# Side-chain preferences of a nanobody designed against NMB1444

The target is nucleoid-associated protein NMB1444 from Neisseria meningitidis serogroup B.

Target sequence: MFGKAGLGGLMKQAQQMQENMKKAQAKLAETEIEGEAGNGLVKITMTCAHEVRKIDISPDLIQEAADDKEMLEDLILAALKSARGKAEETANKTMGAFTQGLPPGVGDFFR

Starting nanobody (VHH), numbered sequentially along the chain: ELQLVESGGGLVQAGGSLTVSCAASGDITRFFKMGWSRQAPGKERELVAEILVSGRTKYADTVKGRFTISRDNAKNTLYLQMNSLKPEDTAMYYCAARDYSAGKITEHWGQGTQVTVSG

Structure prediction before any mutation:
């Protein structure tokens, strides 16, 4: 335990790991992804911290939904689920570098 | 060029059960709405059941509790399970699907499968 790195070296590595994790989480909160449904009829932009930033509904879908409100609601829900899934995938990929023993910055450079 | 092909129709006794199938030539997850309609001789085509992208279903009042729509995305197939069949269920049954491609919503129809309920 107290070899070349010593106890002070281990504490410094732990502090750097914690700071890098906070940096990664902050980066995720700024990272946008796009979920979609209906082959692009509804597109939703969401951060990897699950903040919805934009909803884009095709005018063609609006016209179709005049007599089918439930269809529109279901497509919006499907697009939200798609966006949530992509956000979770990105977050897991980013945070997975910490659990594999890799320095957090290495995972980002891999992209 | 997408094709929808129905099968499983036939003659069945009143009170019986029958499943009709609709095989798509492509990936049915592209459809935001799929469904079954039917047309009896001398009558207008009527909606029987629909399934939405979420998996939520809707049924005509005349078939509620007796018919079940479902889909199997792995097999690219839509189903209609018909129970407690009545002579008034006799009709040509058509599969329909709606997708969005090339900037346009398109409705696709199959050629139909005949269901005849005797008794």

Every structure and every statement about binding below comes from computational prediction rather than measurement.

## CDR1 and CDR3 around target L41 and E64

Carrying F32→Y in CDR1, the binder forms an interaction with the target whose predicted strength roughly matches that of the starting design, which is the initial baseline. Both rings rest against target L41, M71 and L75. The added hydroxyl seems to be tolerated at this hydrophobic patch without offering it anything, and F32 stays.

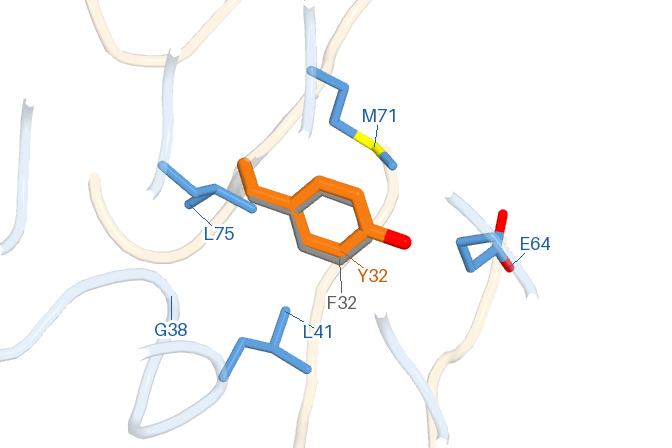
Binder F32→Y near target L41, M71 and L75, with the old side chain in gray, the new one in orange and target residues in blue. Only one of the repeated predictions is pictured each time, with dashes for its possible hydrogen bonds; only those that persist from model to model count as bonds in the text.

After R98→K in CDR3, the binder is predicted to gain affinity over the baseline. Lysine keeps the salt bridge that arginine makes with target E64 and also packs against that residue. In CDR2, binder L52 gains contact with target M71 and binder V53 with target D74, while binder K58 stops packing against target E70. The smaller cation may let the interface settle more closely, and K98 enters the baseline.

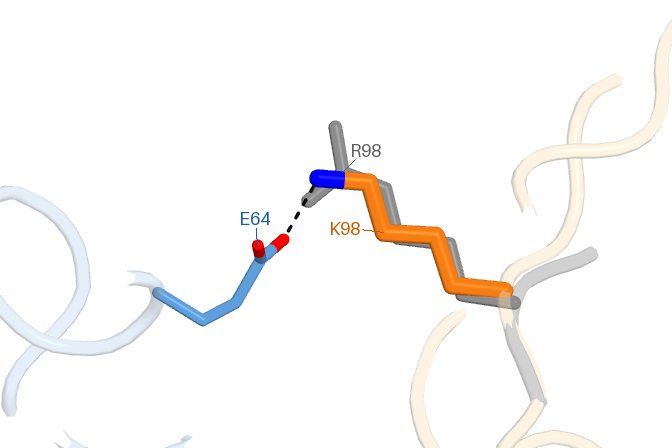
Binder R98→K beside target E64.

The expectation is that Y100→H, also in CDR3, leaves binding essentially unchanged. Tyrosine lies against target G40, L41 and D60, and its backbone hydrogen-bonds to target N39. Histidine keeps that bond and adds hydrogen bonds to the backbone of target G38 and N39, but packs only against L41. Elsewhere, binder K33 meets target M71, while binder V53 and K98 lose their packing. New polar contacts plausibly offset the lost surface, and Y100 is retained.

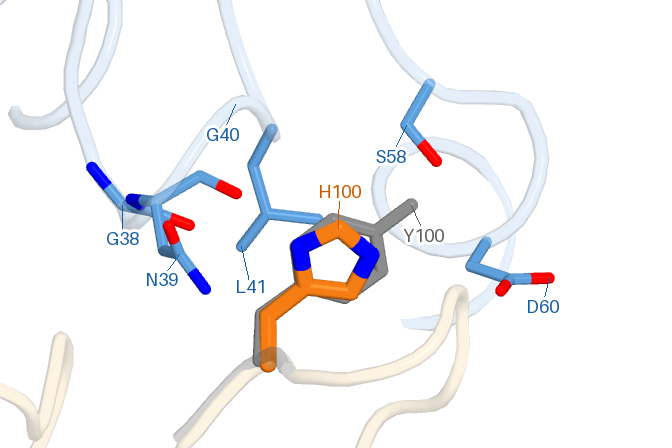
Binder Y100→H with target G38, N39, G40, L41 and D60.

With G103→D in CDR3, the modelled interaction is about as strong as that of the baseline. Glycine and aspartate alike only graze target D60. An acid near another acid might be repelled, but this position appears too peripheral for the charge to matter, and the substitution is not kept.

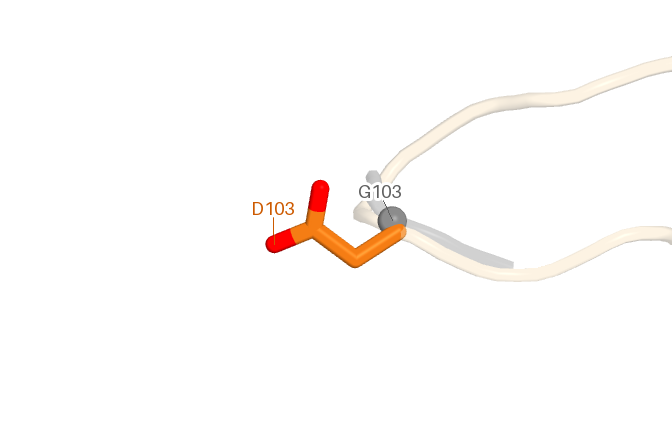
Binder G103→D, with no target residue near enough to be drawn.

## The helix around target D74 and the rim of the interface

After V53→L in CDR2, the binder shows a computed gain in affinity over the baseline. Valine packs against target D74, whereas leucine engages the same helical residue through a backbone hydrogen bond. Because a leucine side chain cannot form such a bond itself, the benefit may come from a small shift in how the loop meets the helix. L53 is carried forward with K98.

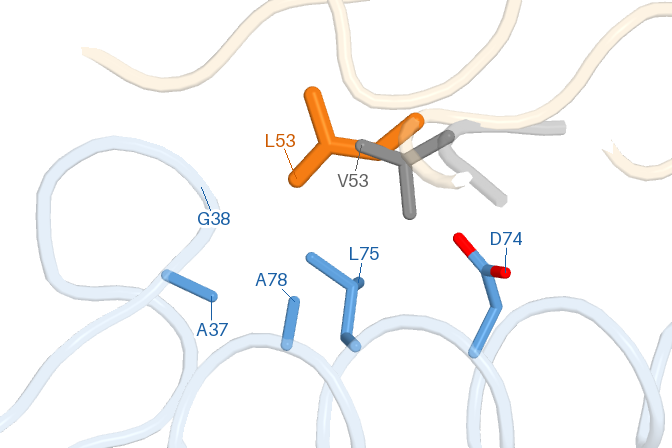
Binder V53→L among target A37, G38, D74, L75 and A78.

R56→T, further along CDR2, is expected to make little difference to binding. Arginine lies against target E70 and forms a salt bridge with it, while the shorter threonine scarcely reaches target E70 or D74. The ion pair therefore seems to contribute little, as is common when water competes for the charges. The baseline keeps R56.

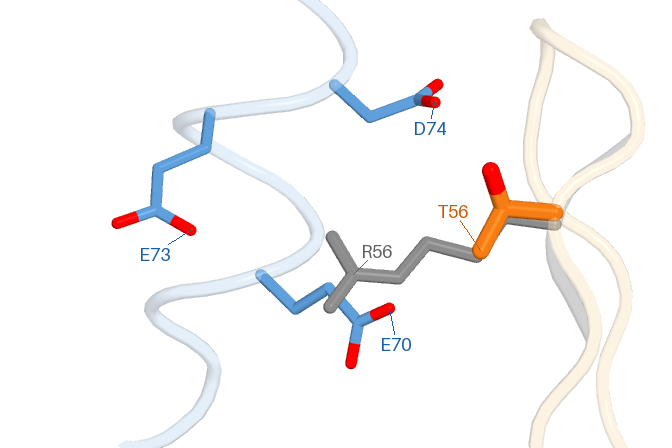
Binder R56→T near target E70, E73 and D74.

Carrying S101→V in CDR3, the binder is predicted to hold the target about as well as the baseline does. Neither residue makes more than a glancing contact with target N39, so the more hydrophobic valine probably finds no surface to bury itself against. S101 remains.

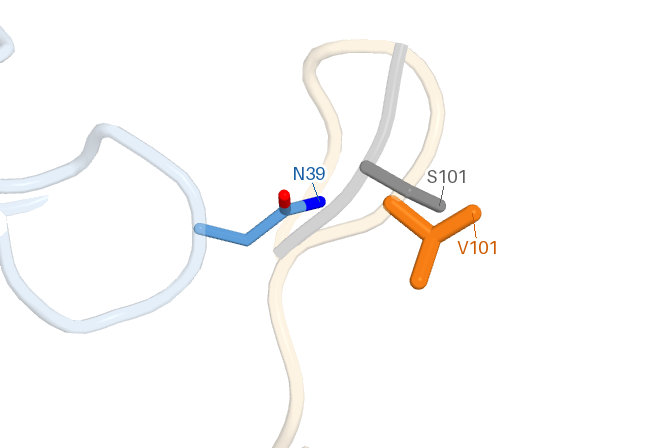
Binder S101→V beside target N39.

After S54→E in CDR2, predicted affinity falls below that of the baseline. Serine hydrogen-bonds to target D74 through both its backbone and its side chain, and glutamate exchanges these bonds for contact with target A78. Binder L52 and L53 also lose their hold on D74. Binder R56 gains packing and a salt bridge there, and binder F32 reaches target E64, but these do not compensate. A likely reading is that a carboxylate beside D74 disturbs the fit of the loop, and the candidate is set aside.

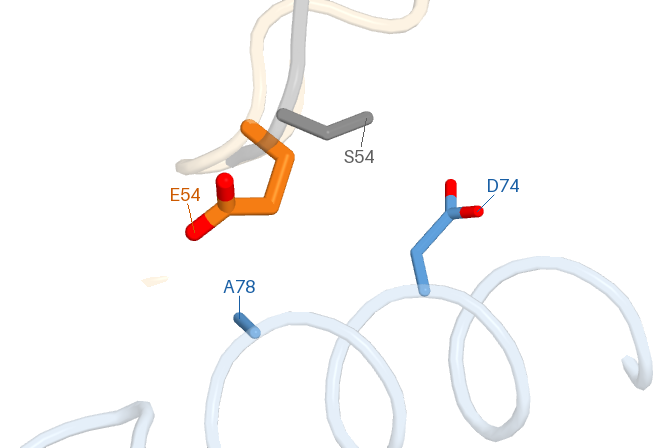
Binder S54→E with target D74 and A78.

## The surface formed by target L41, D60 and E64

The prediction for I105→R in CDR3 is that it greatly weakens binding. Isoleucine sits against target L41, D60 and E64, whereas the arginine candidate cannot be placed reliably on the target, so its contacts are unknown. A cation might seem suited to the neighbouring acids, but the result suggests that nonpolar packing matters more here. I105 is kept.

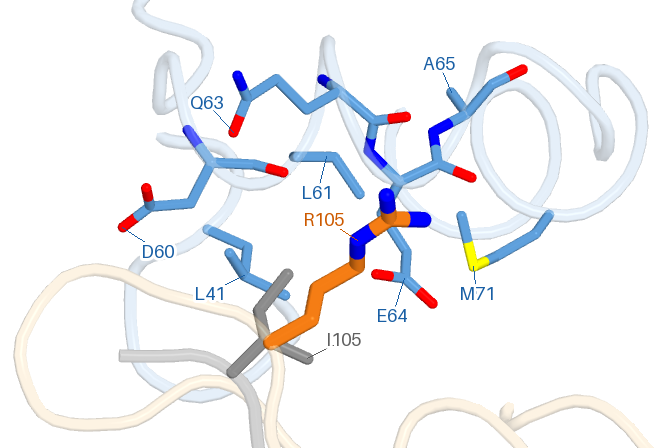
Binder I105→R, overlaid on the baseline pose, with target L41, D60, L61, E64 and M71.

Carrying the opposite charge, I105→E, the binder forms a modelled interaction far weaker than that of the baseline. Again no dependable structure of the complex emerges. Glutamate would replace the hydrocarbon that covers target L41 and bring negative charge toward target D60 and E64, and either effect could be costly. The baseline is unchanged.

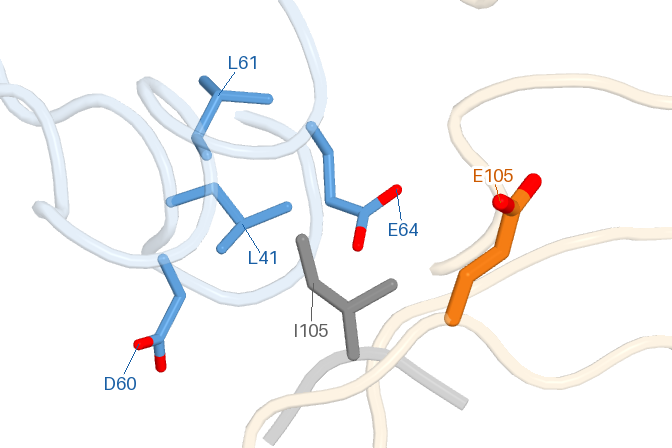
Binder I105→E with target L41, D60, L61 and E64.

After I105→K, the binder is expected to suffer a large loss of affinity relative to the baseline. Its position on the target is too uncertain to show what replaces the isoleucine contacts. Since charges of both signs fare badly, simple repulsion cannot be the whole explanation, and the shared penalty is more plausibly that of forcing a charged group into a packed site. Isoleucine stays.

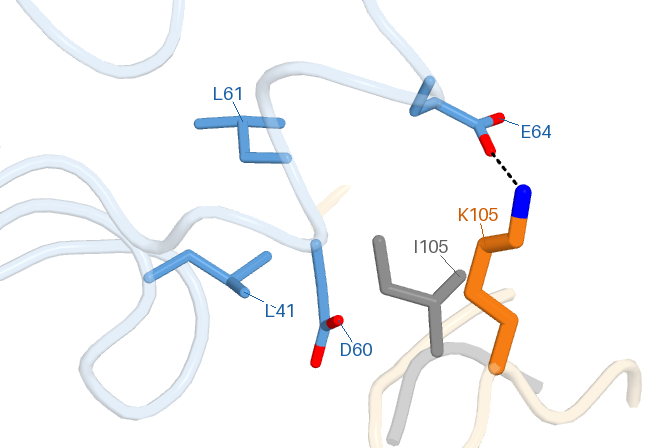
Binder I105→K with target L41, D60, L61 and E64.

## Across the acidic face of the target

S54→H in CDR2 is predicted to weaken binding. Like glutamate, histidine touches target A78 but gives up the hydrogen bonds that serine makes to target D74, and the backbone bond from binder L53 to D74 disappears as well. A new salt bridge between binder K33 and target E64 does not make up the difference. Disruption at D74 evidently does not require a negative charge, and histidine is not adopted.

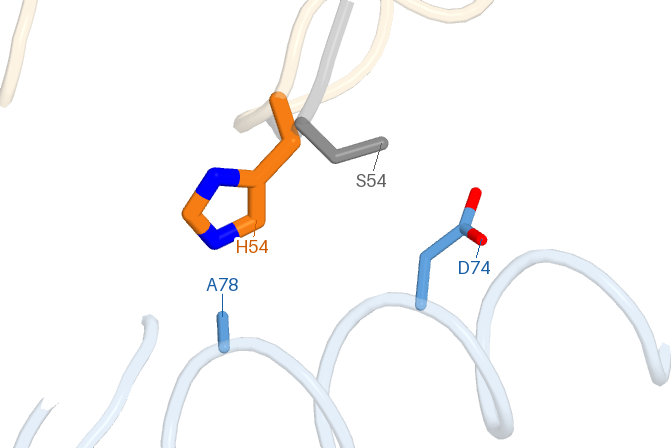
Binder S54→H with target D74 and A78.

Carrying K33→A in CDR1, the binder forms an interaction computed to be stronger than that of the baseline. Lysine makes a salt bridge with target D68 and leans on target M71, while alanine only brushes M71. Binder Y100 meanwhile shifts its packing from target D60 to N39. These contacts do not explain the gain, although the lysine may cost more in crowding or desolvation than its ion pair returns. A33 joins L53 and K98 in the baseline.

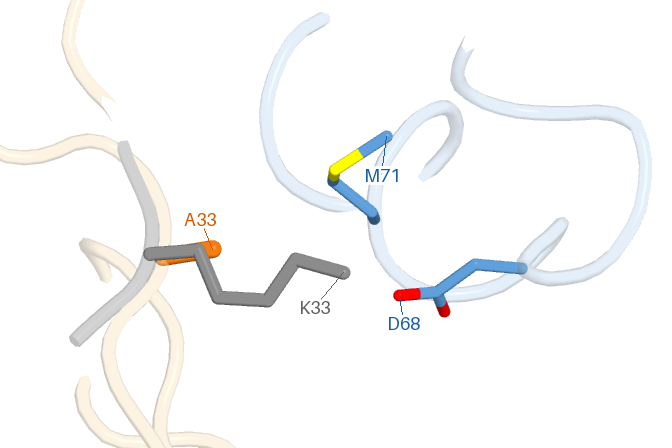
Binder K33→A near target D68 and M71.

After I105→Y in CDR3, the binder shows a predicted loss of affinity relative to the baseline. Tyrosine packs against target E64 and hydrogen-bonds to it, but lacks the contacts of isoleucine with target L41 and D60. Binder Y100 regains contact with D60, while binder K98 loses its packing on E64. The loss is milder than with the charged residues, yet it suggests that the site prefers a compact aliphatic shape to a large ring. I105 remains.

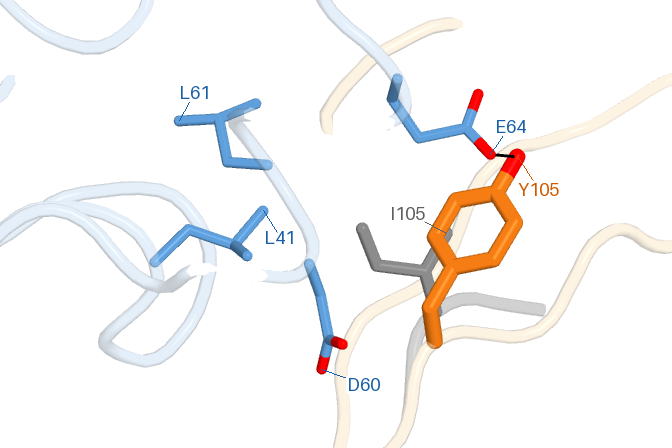
Binder I105→Y with target L41, D60, L61 and E64.

## The target helix from E70 to K81

The expectation for S54→L in CDR2 is that it strengthens binding. Leucine gives up the side-chain hydrogen bond to target D74 but keeps the backbone one, and it lies along target D74, L77, A78 and K81. Binder Y100 ceases to pack against target N39. Those helical residues occupy successive turns and offer a largely nonpolar surface, whose burial probably outweighs the loss of the serine hydroxyl. L54 becomes part of the baseline.

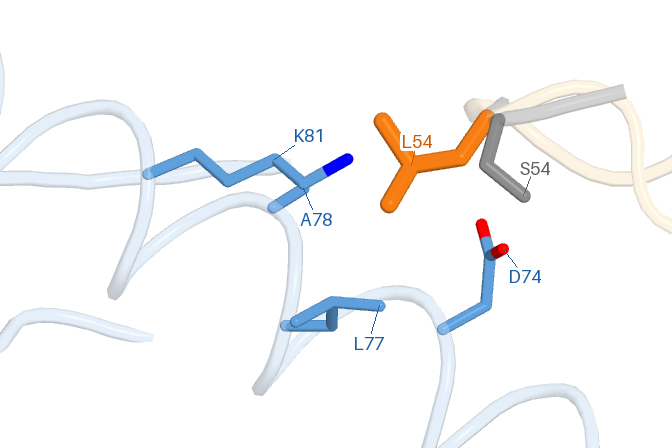
Binder S54→L with target D74, L77, A78 and K81.

With R56→Y in CDR2, the predicted interaction is about equal to that of the baseline. Arginine here packs against target E70 and makes its salt bridge with target E73. Tyrosine preserves the packing but not the bridge, and binder K58 loses the packing on E70 that it has regained in this baseline. As with threonine, the charge at position 56 appears dispensable, but replacing it brings no advantage and R56 stays.

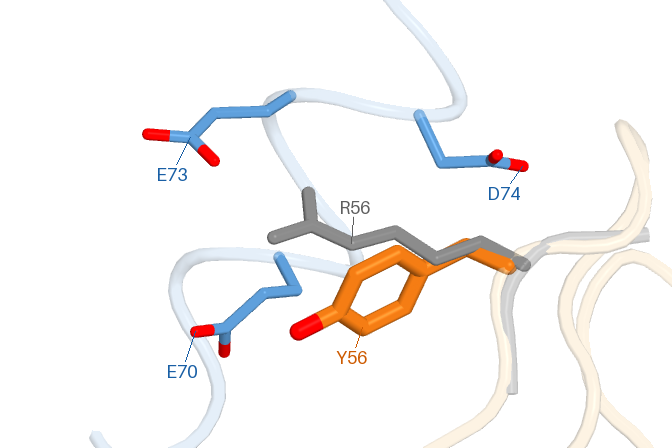
Binder R56→Y near target E70, E73 and D74.

After L54→H, computed affinity drops far below that of the baseline. Histidine retains the backbone hydrogen bond to target D74 and still reaches target L77, A78 and K81, losing only the packing against D74. So modest a change in contacts does not by itself account for so large a loss. A flat, polar ring may simply suit this surface less well than leucine does, in keeping with histidine also trailing serine. L54 is retained.

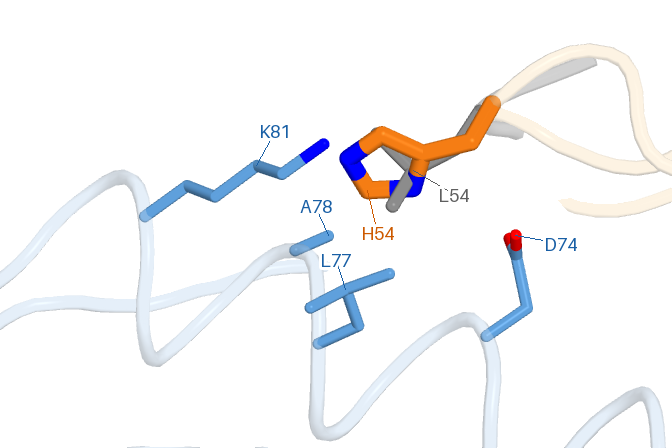
Binder L54→H with target D74, L77, A78 and K81.

F32→V in CDR1 is expected to weaken binding. Valine touches target L41, M71 and L75, as phenylalanine does, and also meets target G38. Binder Y100 regains packing on target N39, but binder L54 loses contact with target K81 and binder K98 no longer packs against target E64. Given that tyrosine is tolerated, the patch probably needs the bulk of an aromatic ring to be properly filled. The baseline keeps F32.

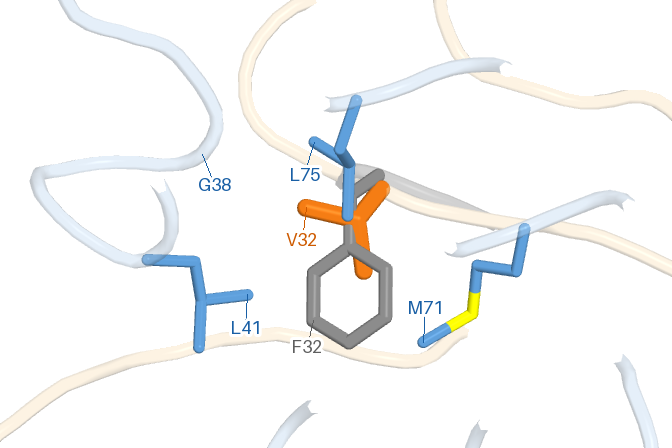
Binder F32→V with target G38, L41, M71 and L75.

## The interface as a whole

The best design in the series carries K33→A + V53→L + S54→L + R98→K. It is predicted to bind far better than the starting design, and its interface is modelled with confidence.

Final sequence: ELQLVESGGGLVQAGGSLTVSCAASGDITRFFAMGWSRQAPGKERELVAEILLLGRTKYADTVKGRFTISRDNAKNTLYLQMNSLKPEDTAMYYCAAKDYSAGKITEHWGQGTQVTVSG

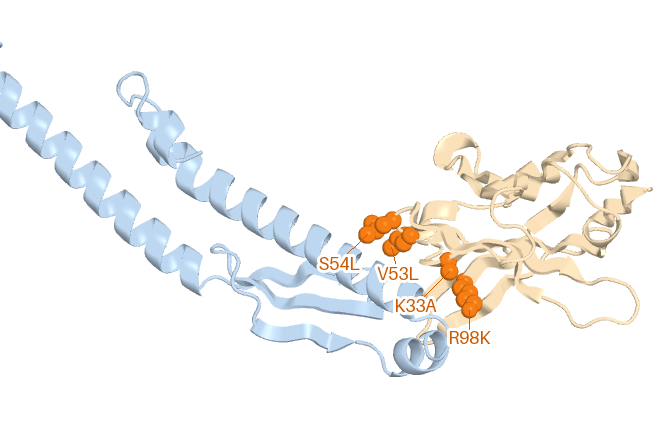
The whole final complex, with the target in pale blue, the binder in pale orange and the side chains that differ from the start as orange spheres.

Although this face of the target is rich in acids, the predictions favor a binder anchored by well-fitted hydrophobic side chains. They call for an aromatic ring at binder position 32 against target L41, M71 and L75, isoleucine at 105 against target L41, D60 and E64, and leucine at 54 along the target helix from D74 to K81. Binder L52 adds packing on that helix, and the backbones of binder L53 and L54 hydrogen-bond to target D74.

Charge is favored only selectively. Lysine is preferred to arginine at binder position 98, opposite target E64, whereas alanine is preferred to lysine at 33 despite the lost salt bridge. Binder K58 pairs with target D68 and E70, and binder E50 lies close to the like charge of D68, but neither position is varied here. Binder positions 56, 100, 101 and 103 accept the substitutions examined with little predicted effect.

The predictions argue most strongly against a charged residue of either sign at binder position 105 and against histidine in place of L54. They also disfavor glutamate at 54, tyrosine at 105 and shrinking the ring at 32 to valine.